# Designing a minibinder against a cyanobacterial acetyltransferase

The target is an acetyltransferase from Cyanophyceae, the cyanobacteria; the sequence used may represent one domain of it.

Target sequence: MKHLLSYTIRLPSNVKVHPSSEFVLPNLVFKPGCSVNIDEHSQVPGSLIFDRENATISIGKRVFMNGNLIAAKSIEIGDDVMISWSVTIVDHNSHAVSFSQRSKDVMNWQLGKKDWTHVKVAPIKICNKVWIGFNSIVLKGVTIGEGAVVAAGSVVTKDVPAWTIVGGNPSRVIREIPENER

The binding site lies at its N-terminal end, where an extended strand leads into loops, a short second strand and a small helix.

Starting binder, 70 residues: SDALAENLLAKLKKKVKKKFPSVESIDFDYEEDDGDESDVTIDVDVDVSDDIIEDVREYIYDFLAEEAGV

A model of the two together, with the target as the first chain:
Amino acid sequence: MKHLLSYTIRLPSNVKVHPSSEFVLPNLVFKPGCSVNIDEHSQVPGSLIFDRENATISIGKRVFMNGNLIAAKSIEIGDDVMISWSVTIVDHNSHAVSFSQRSKDVMNWQLGKKDWTHVKVAPIKICNKVWIGFNSIVLKGVTIGEGAVVAAGSVVTKDVPAWTIVGGNPSRVIREIPENER
Amino acid sequence: SDALAENLLAKLKKKVKKKFPSVESIDFDYEEDDGDESDVTIDVDVDVSDDIIEDVREYIYDFLAEEAGV
């Protein structure tokens, strides 16, 4: 009993997901000129949100990402990374601190516009073998070094050295991870 | 291929087989407009009994509508 069905849908361009990987397309908030690359054996139940055009999100191999990636420039995640639920990784400061510089942002937003002139934006890199505990926040311009662990509920405002455990708000190094635990 | 359409359809194929174990075969093919992000036409060749084909049709529609935000 053969049947032929036909459907037409619209898909964003420049989104590449390896066949062995999974993501949730409705959790993607796409903008023109943006790109997504998800490499092999990765699971991405979390959200991929582009706040500005021409931004990039890259996710490596064997990644579990159940947080929120919010990009205006670039967020790069390496291989063998775990990002727990309710993590927020955002590569921009959203608004200027100065009221005079941000005073029209709410009204502009209602009109579908955003003035990025005074917004600080800087790329984020999460190196290989990193684990980011749930409810953590990673701010613009941060590099998290290979094998680092971010304790749950941390606010990461500065680079994290490789093979360290950091925690708190703002986060600080708690201890190094010894060689025999690497 | 790491094309988005192929990833989406591979996920759909798994879900249909799980939801409707009596489906004997199901194959997807797709065609994208001129390298553009706009429209993707999906053709489905399914071998199943006539009494469940409408349930299969509706399930596929619901999946695509949810995933593509139609």
């Amino acid at each position: 009993m053969k049947h032929l069905l036909s459907y037409t849908i619209r898909l964003p361009s420049n989104v590449k997901v390896h066949p062995s990987s999974e993501f949730v397309l409705p959790n993607l908030v796409f903008k023109p000129g943006c790109s997504v690359n998800i490499d092999e054996h990765s699971q991405v139940p979390g959200s991929l949100i582009f706040d500005r055009e021409n931004a990039t999100i890259s996710i490596g191999k064997r990644v579990f990402m159940n947080g929120n990636l919010i990009a205006a420039k670039s967020i790069e995640i390496g291989d063998d990374v775990m990002i727990s639920w309710s993590v927020t990784i955002v590569d921009h400061n959203s608004h200027a601190v100065s009221f005079s510089q941000r005073s029209k942002d709410v009204m502009n937003w209602q009109l579908g516009k955003k003035d990025w002139t005074h917004v600080k934006v800087a790329p984020i890199k999460i190196c290989n073998k990193v684990w980011i505990g749930f409810n953590s926040i990673v701010l613009k311009g941060v590099t998290i070094g290979e094998g680092a662990v971010v304790a749950a509920g941390s606010v990461v405002t500065k680079d994290v050295p490789a093979w360290t455990i950091v925690g708190g708000n703002p986060s600080r190094v708690i201890r190094e991870i010894p060689e025999n635990e690497r | 291929s790491d094309a988005l359409a192929e990833n989406l359809l591979a996920k759909l194929k798994k879900k249909v087989k799980k939801k409707f174990p009596s489906v004997e075969s199901i194959d997807f093919d797709y065609e994208e407009d001129d390298g553009d992000e706009s429209d993707v036409t999906i053709d489905v060749d399914v071998d199943v009994s006539d009494d469940i084909i409408e349930d299969v049709r509706e399930y596929i529609y619901d999946f695509l509508a949810e995933e593509a935000g139609v």

The binder's second strand pairs with the target's first, in a run of backbone hydrogen bonds from target Met1 to Leu11. The binder's second helix covers target His3, Leu5, Tyr7 and Ile9, while its N-terminal loop and first helix meet the region from target Leu11 to Phe23.

All structures and effects of substitutions here are computed predictions, not measurements. Each mutant is made from, and compared with, the parent sequence, meaning the best design up to that point. Substitutions always refer to the binder.

## Mutant 1

Do D2R, S38R and L64R reduce the binder's affinity for the target?

Result: Yes, predicted affinity falls sharply, and the parent sequence stays.

In the parent, binder Asp2 and Ser38 make backbone hydrogen bonds with target Val17 and Leu11 respectively, and binder Leu64 rests against target Tyr7 and Ile9. The mutant cannot be placed reliably. Its arginines may be repelled by target Lys16 and Arg10, or suit the hydrophobic patch poorly, but their effects cannot be separated.

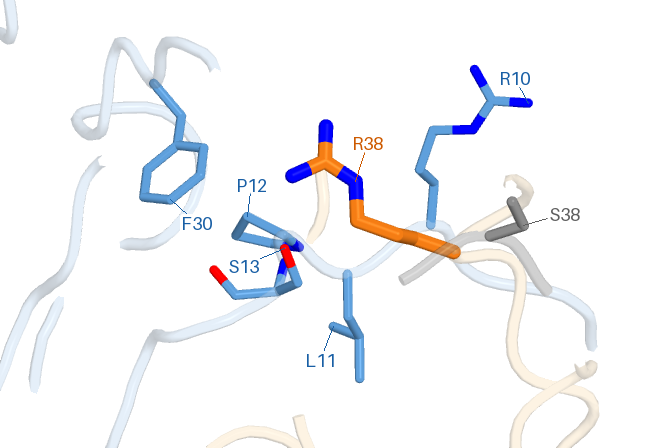
S38R beside target Arg10, Leu11, Pro12, Ser13 and Phe30, with the old side chain in gray, the new one in orange and target residues in blue. The close-ups each come from a single predicted structure, whose polar contacts are dashed; the discussion ignores those that don't recur across predictions.

## Mutant 2

Do V44H, S49W and R57K compromise binding relative to the parent sequence?

Result: Yes, they are predicted to compromise it severely, and none is kept.

Binder Val44 sits midway along the paired strand, bonded to the backbone of target Leu5 and touching Tyr7. Binder Arg57 reaches the same residues from the second helix, whereas Ser49 only grazes the target. No dependable complex emerges for the mutant. A polar histidine in this largely nonpolar spot is one plausible cause.

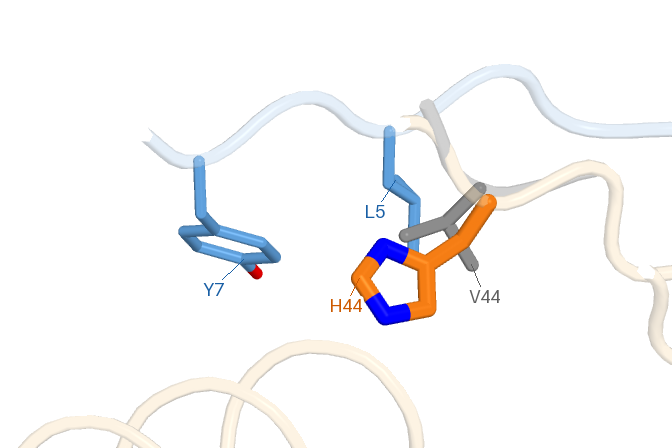
V44H with target Leu5 and Tyr7.

## Mutant 3

Is binding better after L4W, S25Q and L64V, or not?

Result: It is not. Modelled binding is far worse, so the parent stands.

Binder Leu4, on the first helix, nestles among target Leu11, Pro12, Val15 and Phe23. Tryptophan may be too large there, and valine at binder position 64 may fall short of target Tyr7 and Ile9. Binder Ser25 is peripheral. With the mutant's placement uncertain, both ideas remain inferences.

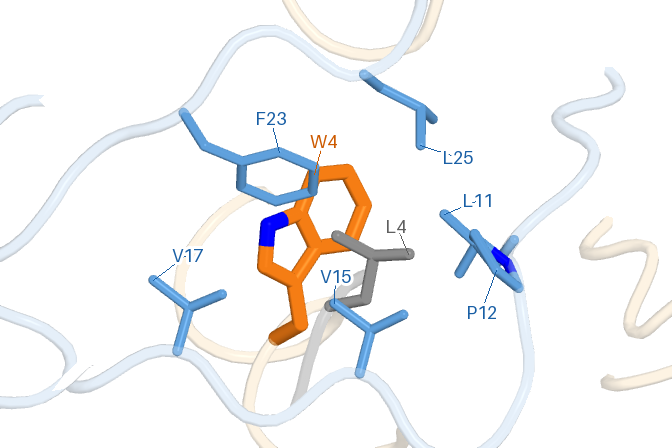
L4W among target Leu11, Pro12, Val15, Val17, Phe23 and Leu25.

## Mutant 4

Does D2L reduce the binder's affinity for the target?

Result: Yes, computed affinity decreases, and Asp2 is retained.

In the binder's N-terminal loop, Asp2 lies against target Lys16 and Val17 and shares a backbone hydrogen bond with Val17. Leucine makes no lasting contact, and a new salt bridge from binder Asp36 to target Arg10 does not compensate. Aspartate's negative charge near the lysine may help hold the loop where its backbone can pair.

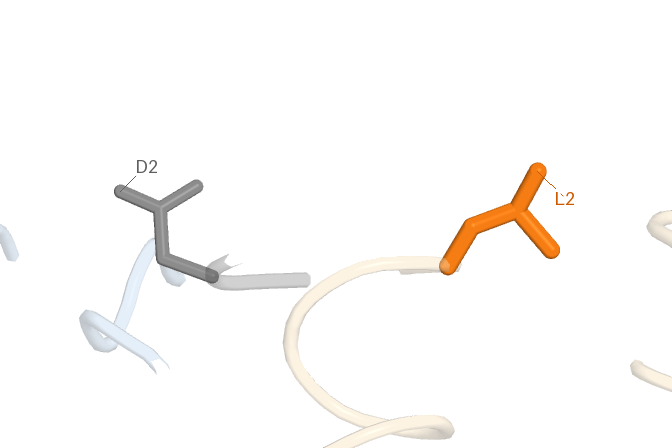
D2L, with the old binder laid onto the new pose and no target residue near enough to draw.

## Mutant 5

Does E67Q compromise binding relative to the parent sequence?

Result: No, it is a predicted improvement, and E67Q joins the parent sequence.

Near the end of the binder's second helix, glutamine touches target Pro26 just as glutamate does. Elsewhere, binder Val44 gains contact with target Leu5, and binder Asn7 loses its hydrogen bond to target His18. These shifts do not clearly explain the gain, though a neutral amide may sit more easily than a charge beside the nonpolar target Leu25 and Pro26.

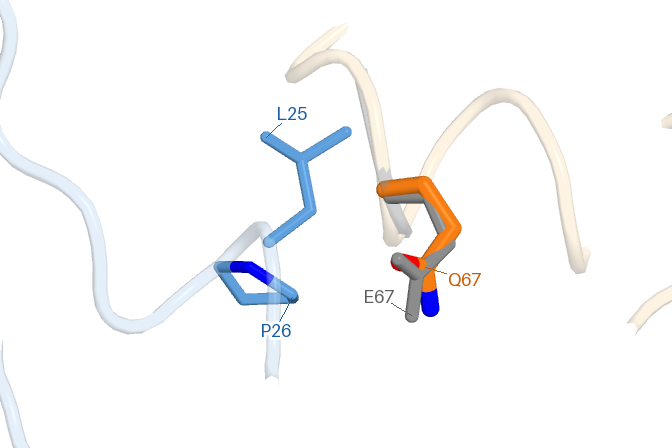
E67Q next to target Leu25 and Pro26.

## Mutant 6

Is binding better after A3M and D45E, or not?

Result: No, it is expected to be much worse, and the pair is dropped.

Binder Ala3 only skims target Val15, while methionine reaches target Val17, His18 and Pro19. Meanwhile, neighboring binder Asp2 loses its hold on target Lys16 and Val17, backbone bond included. Binder position 45, on the paired strand, makes only faint contact before and after. Methionine may be displacing the loop, though neither substitution is tested alone.

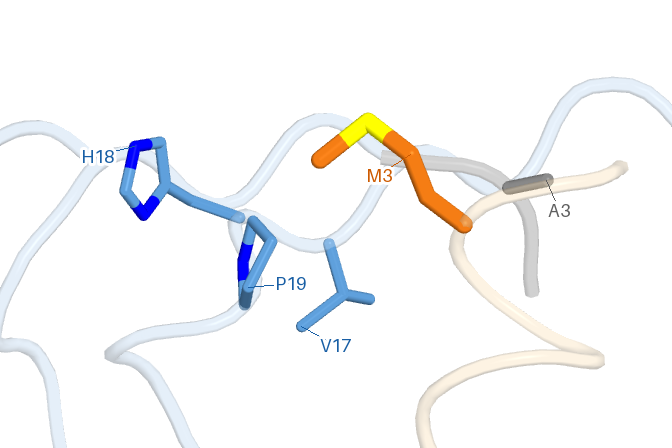
A3M with target Val17, His18 and Pro19.

## Mutant 7

Do L4Y, A5T and L8Y reduce the binder's affinity for the target?

Result: Yes, predicted affinity drops steeply. The parent is unchanged.

All three lie on the binder's first helix. Leu4 fills the hollow by target Val15 and Phe23, Ala5 brushes target Leu11, and Leu8 meets target Leu25. The mutant has no trustworthy bound arrangement. Bulkier, hydroxyl-bearing side chains probably fit this hydrophobic surface poorly.

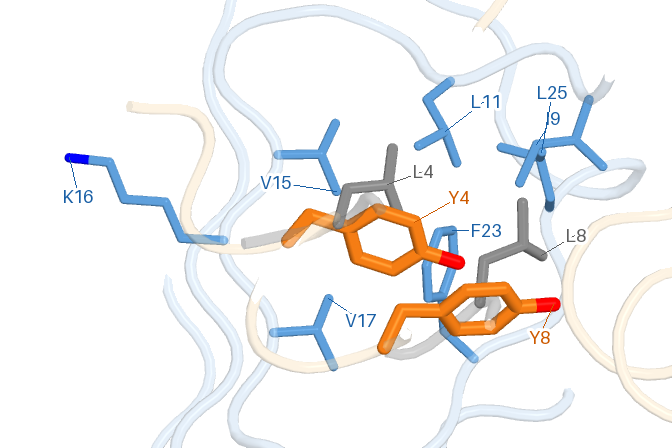
L4Y and L8Y with target residues including Ile9, Leu11, Val15, Phe23 and Leu25.

## Mutant 8

Do E6K, N7Q and Q67E compromise binding relative to the parent sequence?

Result: Yes, modelled binding suffers greatly, and all three are discarded.

On the first helix, binder Asn7 touches target Val17 and hydrogen-bonds to the backbone of target Ser21; the longer glutamine keeps only glancing contacts. Binder position 6 has no consistent partner either way. Q67E undoes the earlier favorable substitution and loosens contact with target Pro26, and binder Asp2 also lets go of the target. Losses at both ends of the binder may add up.

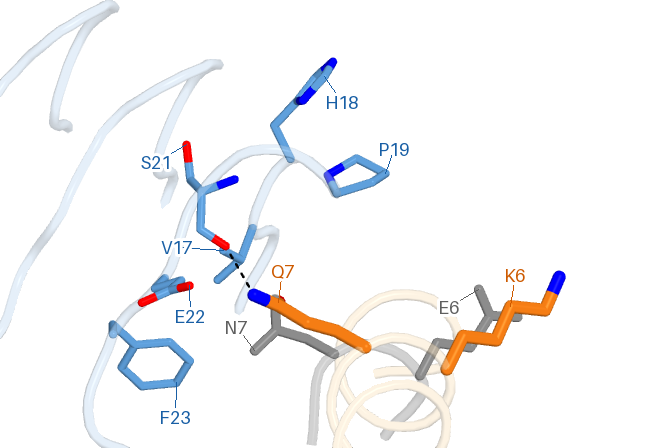
N7Q and E6K with target Val17, His18, Pro19, Ser21, Glu22 and Phe23.

## Mutant 9

Is binding better after D43A and R57K, or not?

Result: Not better; predicted binding is about the same, so the parent is kept.

Alanine at binder strand position 43 gives up a hydrogen bond to target Ser6, and binder Ile53 loses contact with target Leu5. Lysine, long and positive like arginine, preserves position 57's contact with target Leu5 and its backbone's hydrogen bond to target Tyr7. The Ser6 bond looks dispensable, unless the two substitutions offset each other.

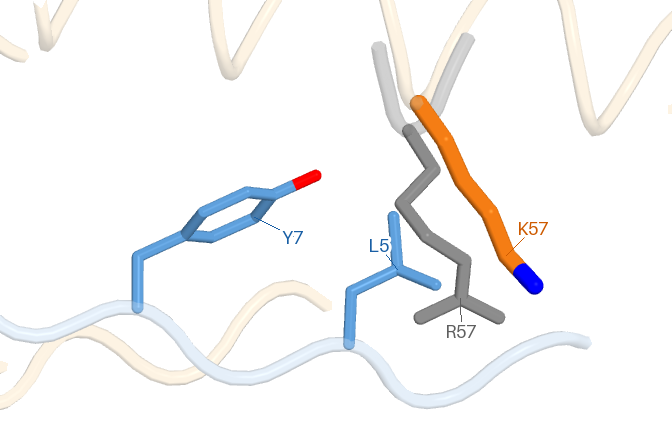
R57K beside target Leu5 and Tyr7.

## Mutant 10

Do E37W, S38T and Q67E reduce the binder's affinity for the target?

Result: Yes, affinity is predicted to decrease, and the mutant is set aside.

In the loop before the binder's paired strand, tryptophan replaces a loosely engaged glutamate and spreads over target Arg10, Leu11, Pro12 and Phe30. Binder Thr38 keeps the backbone bond with target Leu11. However, binder Glu67 draws back from target Pro26, and binder Asp2 loses its packing against target Val17. Restoring the charge at position 67 may outweigh anything the tryptophan offers.

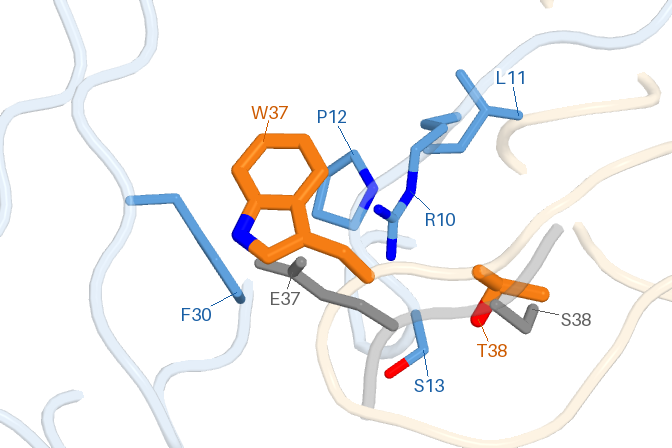
E37W and S38T with target Arg10, Leu11, Pro12, Ser13 and Phe30.

## Mutant 11

Do K14R, V44L and D45E compromise binding relative to the parent sequence?

Result: No, computed binding improves, and all three are carried forward.

On the binder's first helix, Lys14 has no regular partner, but arginine forms a salt bridge with target Glu22. Binder Glu45, longer than the aspartate it replaces, lies along target Lys2 and Leu4 and forms a salt bridge with the lysine. Binder Leu44 keeps the backbone bond and packing with target Leu5 but leaves Tyr7. The new charge pairs are a likely source of the gain, although credit cannot be divided. The presence of D45E here also points to A3M as the trouble in mutant 6.

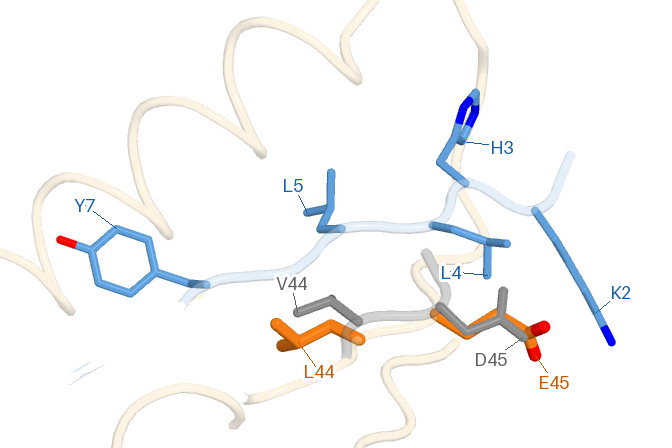
V44L and D45E along target Lys2, His3, Leu4, Leu5 and Tyr7.

## Mutant 12

Is binding better after D2E and Y61G, or not?

Result: It is not. The prediction is worse, and neither is adopted.

Binder Glu2 retains the backbone bond with target Val17 but trades packing against Lys16 and Val17 for Pro19. In the second helix, glycine removes the ring that lies against target Tyr7, and binder Gln67 and Ala68 lose touch with target Pro26 and Ile9. Flexible glycine may loosen this helix, and the shifted loop could contribute too.

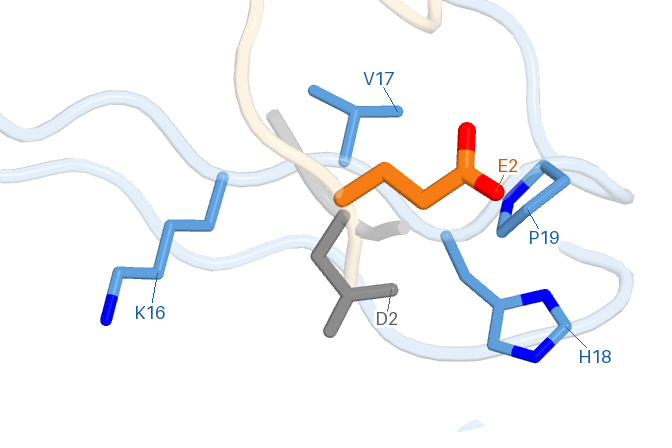
D2E with target Lys16, Val17, His18 and Pro19.

## Mutant 13

Do A5V and S38Q reduce the binder's affinity for the target?

Result: No, predicted affinity increases, and both enter the parent sequence.

Valine on the binder's first helix closes onto target Leu11, which alanine scarcely reaches. Binder Gln38 keeps the backbone bond with that leucine and also lies along target Arg10, hydrogen-bonding to it. These modest extensions appear to outweigh the loss of packing between binder Asp2 and target Val17, and between binder Glu37 and target Leu11.

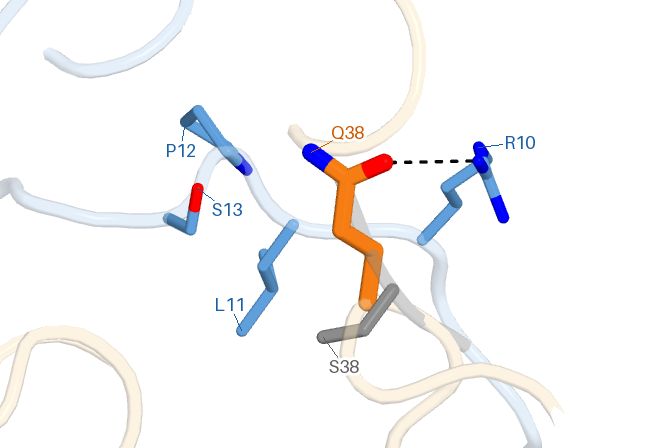
S38Q beside target Arg10, Leu11, Pro12 and Ser13.

## Mutant 14

Do D47A, Y61Q and A68L compromise binding relative to the parent sequence?

Result: Yes, the predicted loss is large, so the parent remains.

Alanine removes binder Asp47's hydrogen bond to the backbone of target Met1 and most of its contact with Lys2. Binder Gln61 loses tyrosine's bond to the backbone of target Ser6 and hardly reaches Tyr7. Binder Leu68 still meets target Ile9. Other binder residues pick up Tyr7, but Asp2 detaches and Leu8 leaves target Leu25. Such scattered changes suggest that the binder sits differently, perhaps pushed by the larger leucine.

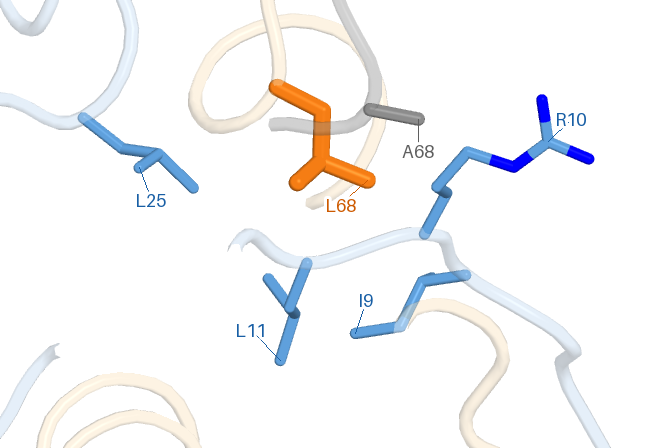
A68L with target Ile9, Arg10, Leu11 and Leu25.

## Mutant 15

Is binding better after D2L, I53A and R57K, or not?

Result: No, modelled binding is far worse, and none is carried forward.

Leucine at binder position 2 again abandons target Lys16 and Val17. In the second helix, Ala53 still touches target His3 and Lys57 meets target His3 and Leu5, but Tyr61 loses its bond to target Ser6. Since D2L is unfavorable alone and R57K appears tolerated in mutant 9, the loop probably explains part of the loss, with the smaller Ala53 possibly adding to it.

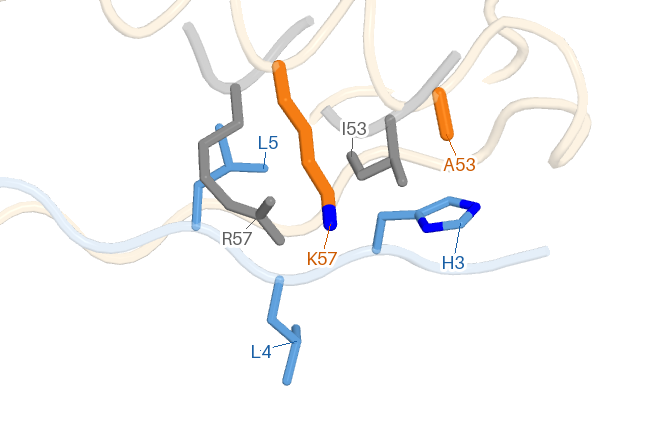
R57K and I53A with target His3, Leu4 and Leu5.

## The resulting design

The best design is mutant 13, which carries A5V, K14R, S38Q, V44L, D45E and E67Q. It is predicted to bind far better than the starting binder, and its interface is modelled with confidence.

Final sequence: SDALVENLLAKLKRKVKKKFPSVESIDFDYEEDDGDEQDVTIDLEVDVSDDIIEDVREYIYDFLAEQAGV

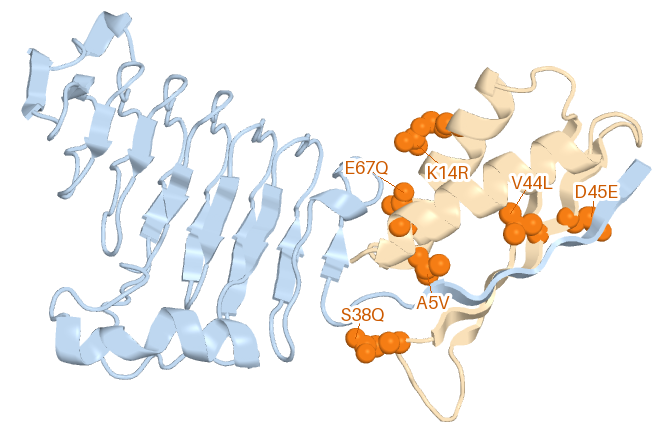
The whole final complex, with the target in pale blue, the binder in pale orange and side chains that differ from the start as orange spheres.

## What this target wants from a binder

The predictions favor backbone pairing from binder positions 38 to 48 along the target's first strand, backed by nonpolar side chains of moderate size. Binder Leu4, Val5 and Leu8 cover the patch around target Leu11, Phe23 and Leu25, and binder Leu44 meets target Leu5. On the binder's second helix, Tyr61 and Leu64 cover target Tyr7, with a small Ala68 against target Ile9.

Around this core, they favor polar side chains of suitable length and charge: binder Asp2 by target Lys16 and Val17, Asn7 by target Ser21, Arg14 opposite target Glu22, Gln38 along target Arg10, Glu45 and Asp47 by target Lys2, and a neutral Gln67 by target Pro26.

The clearest things to avoid are leucine at binder position 2 and glutamate at 67, each isolated by a single substitution. On the weaker evidence of combined substitutions, the predictions also disfavor methionine at 3, aromatic rings at 4 and 8, histidine at 44, and replacing Tyr61 or Leu64. New contacts deserve caution whenever they come at the cost of the binder's backbone bond with target Val17.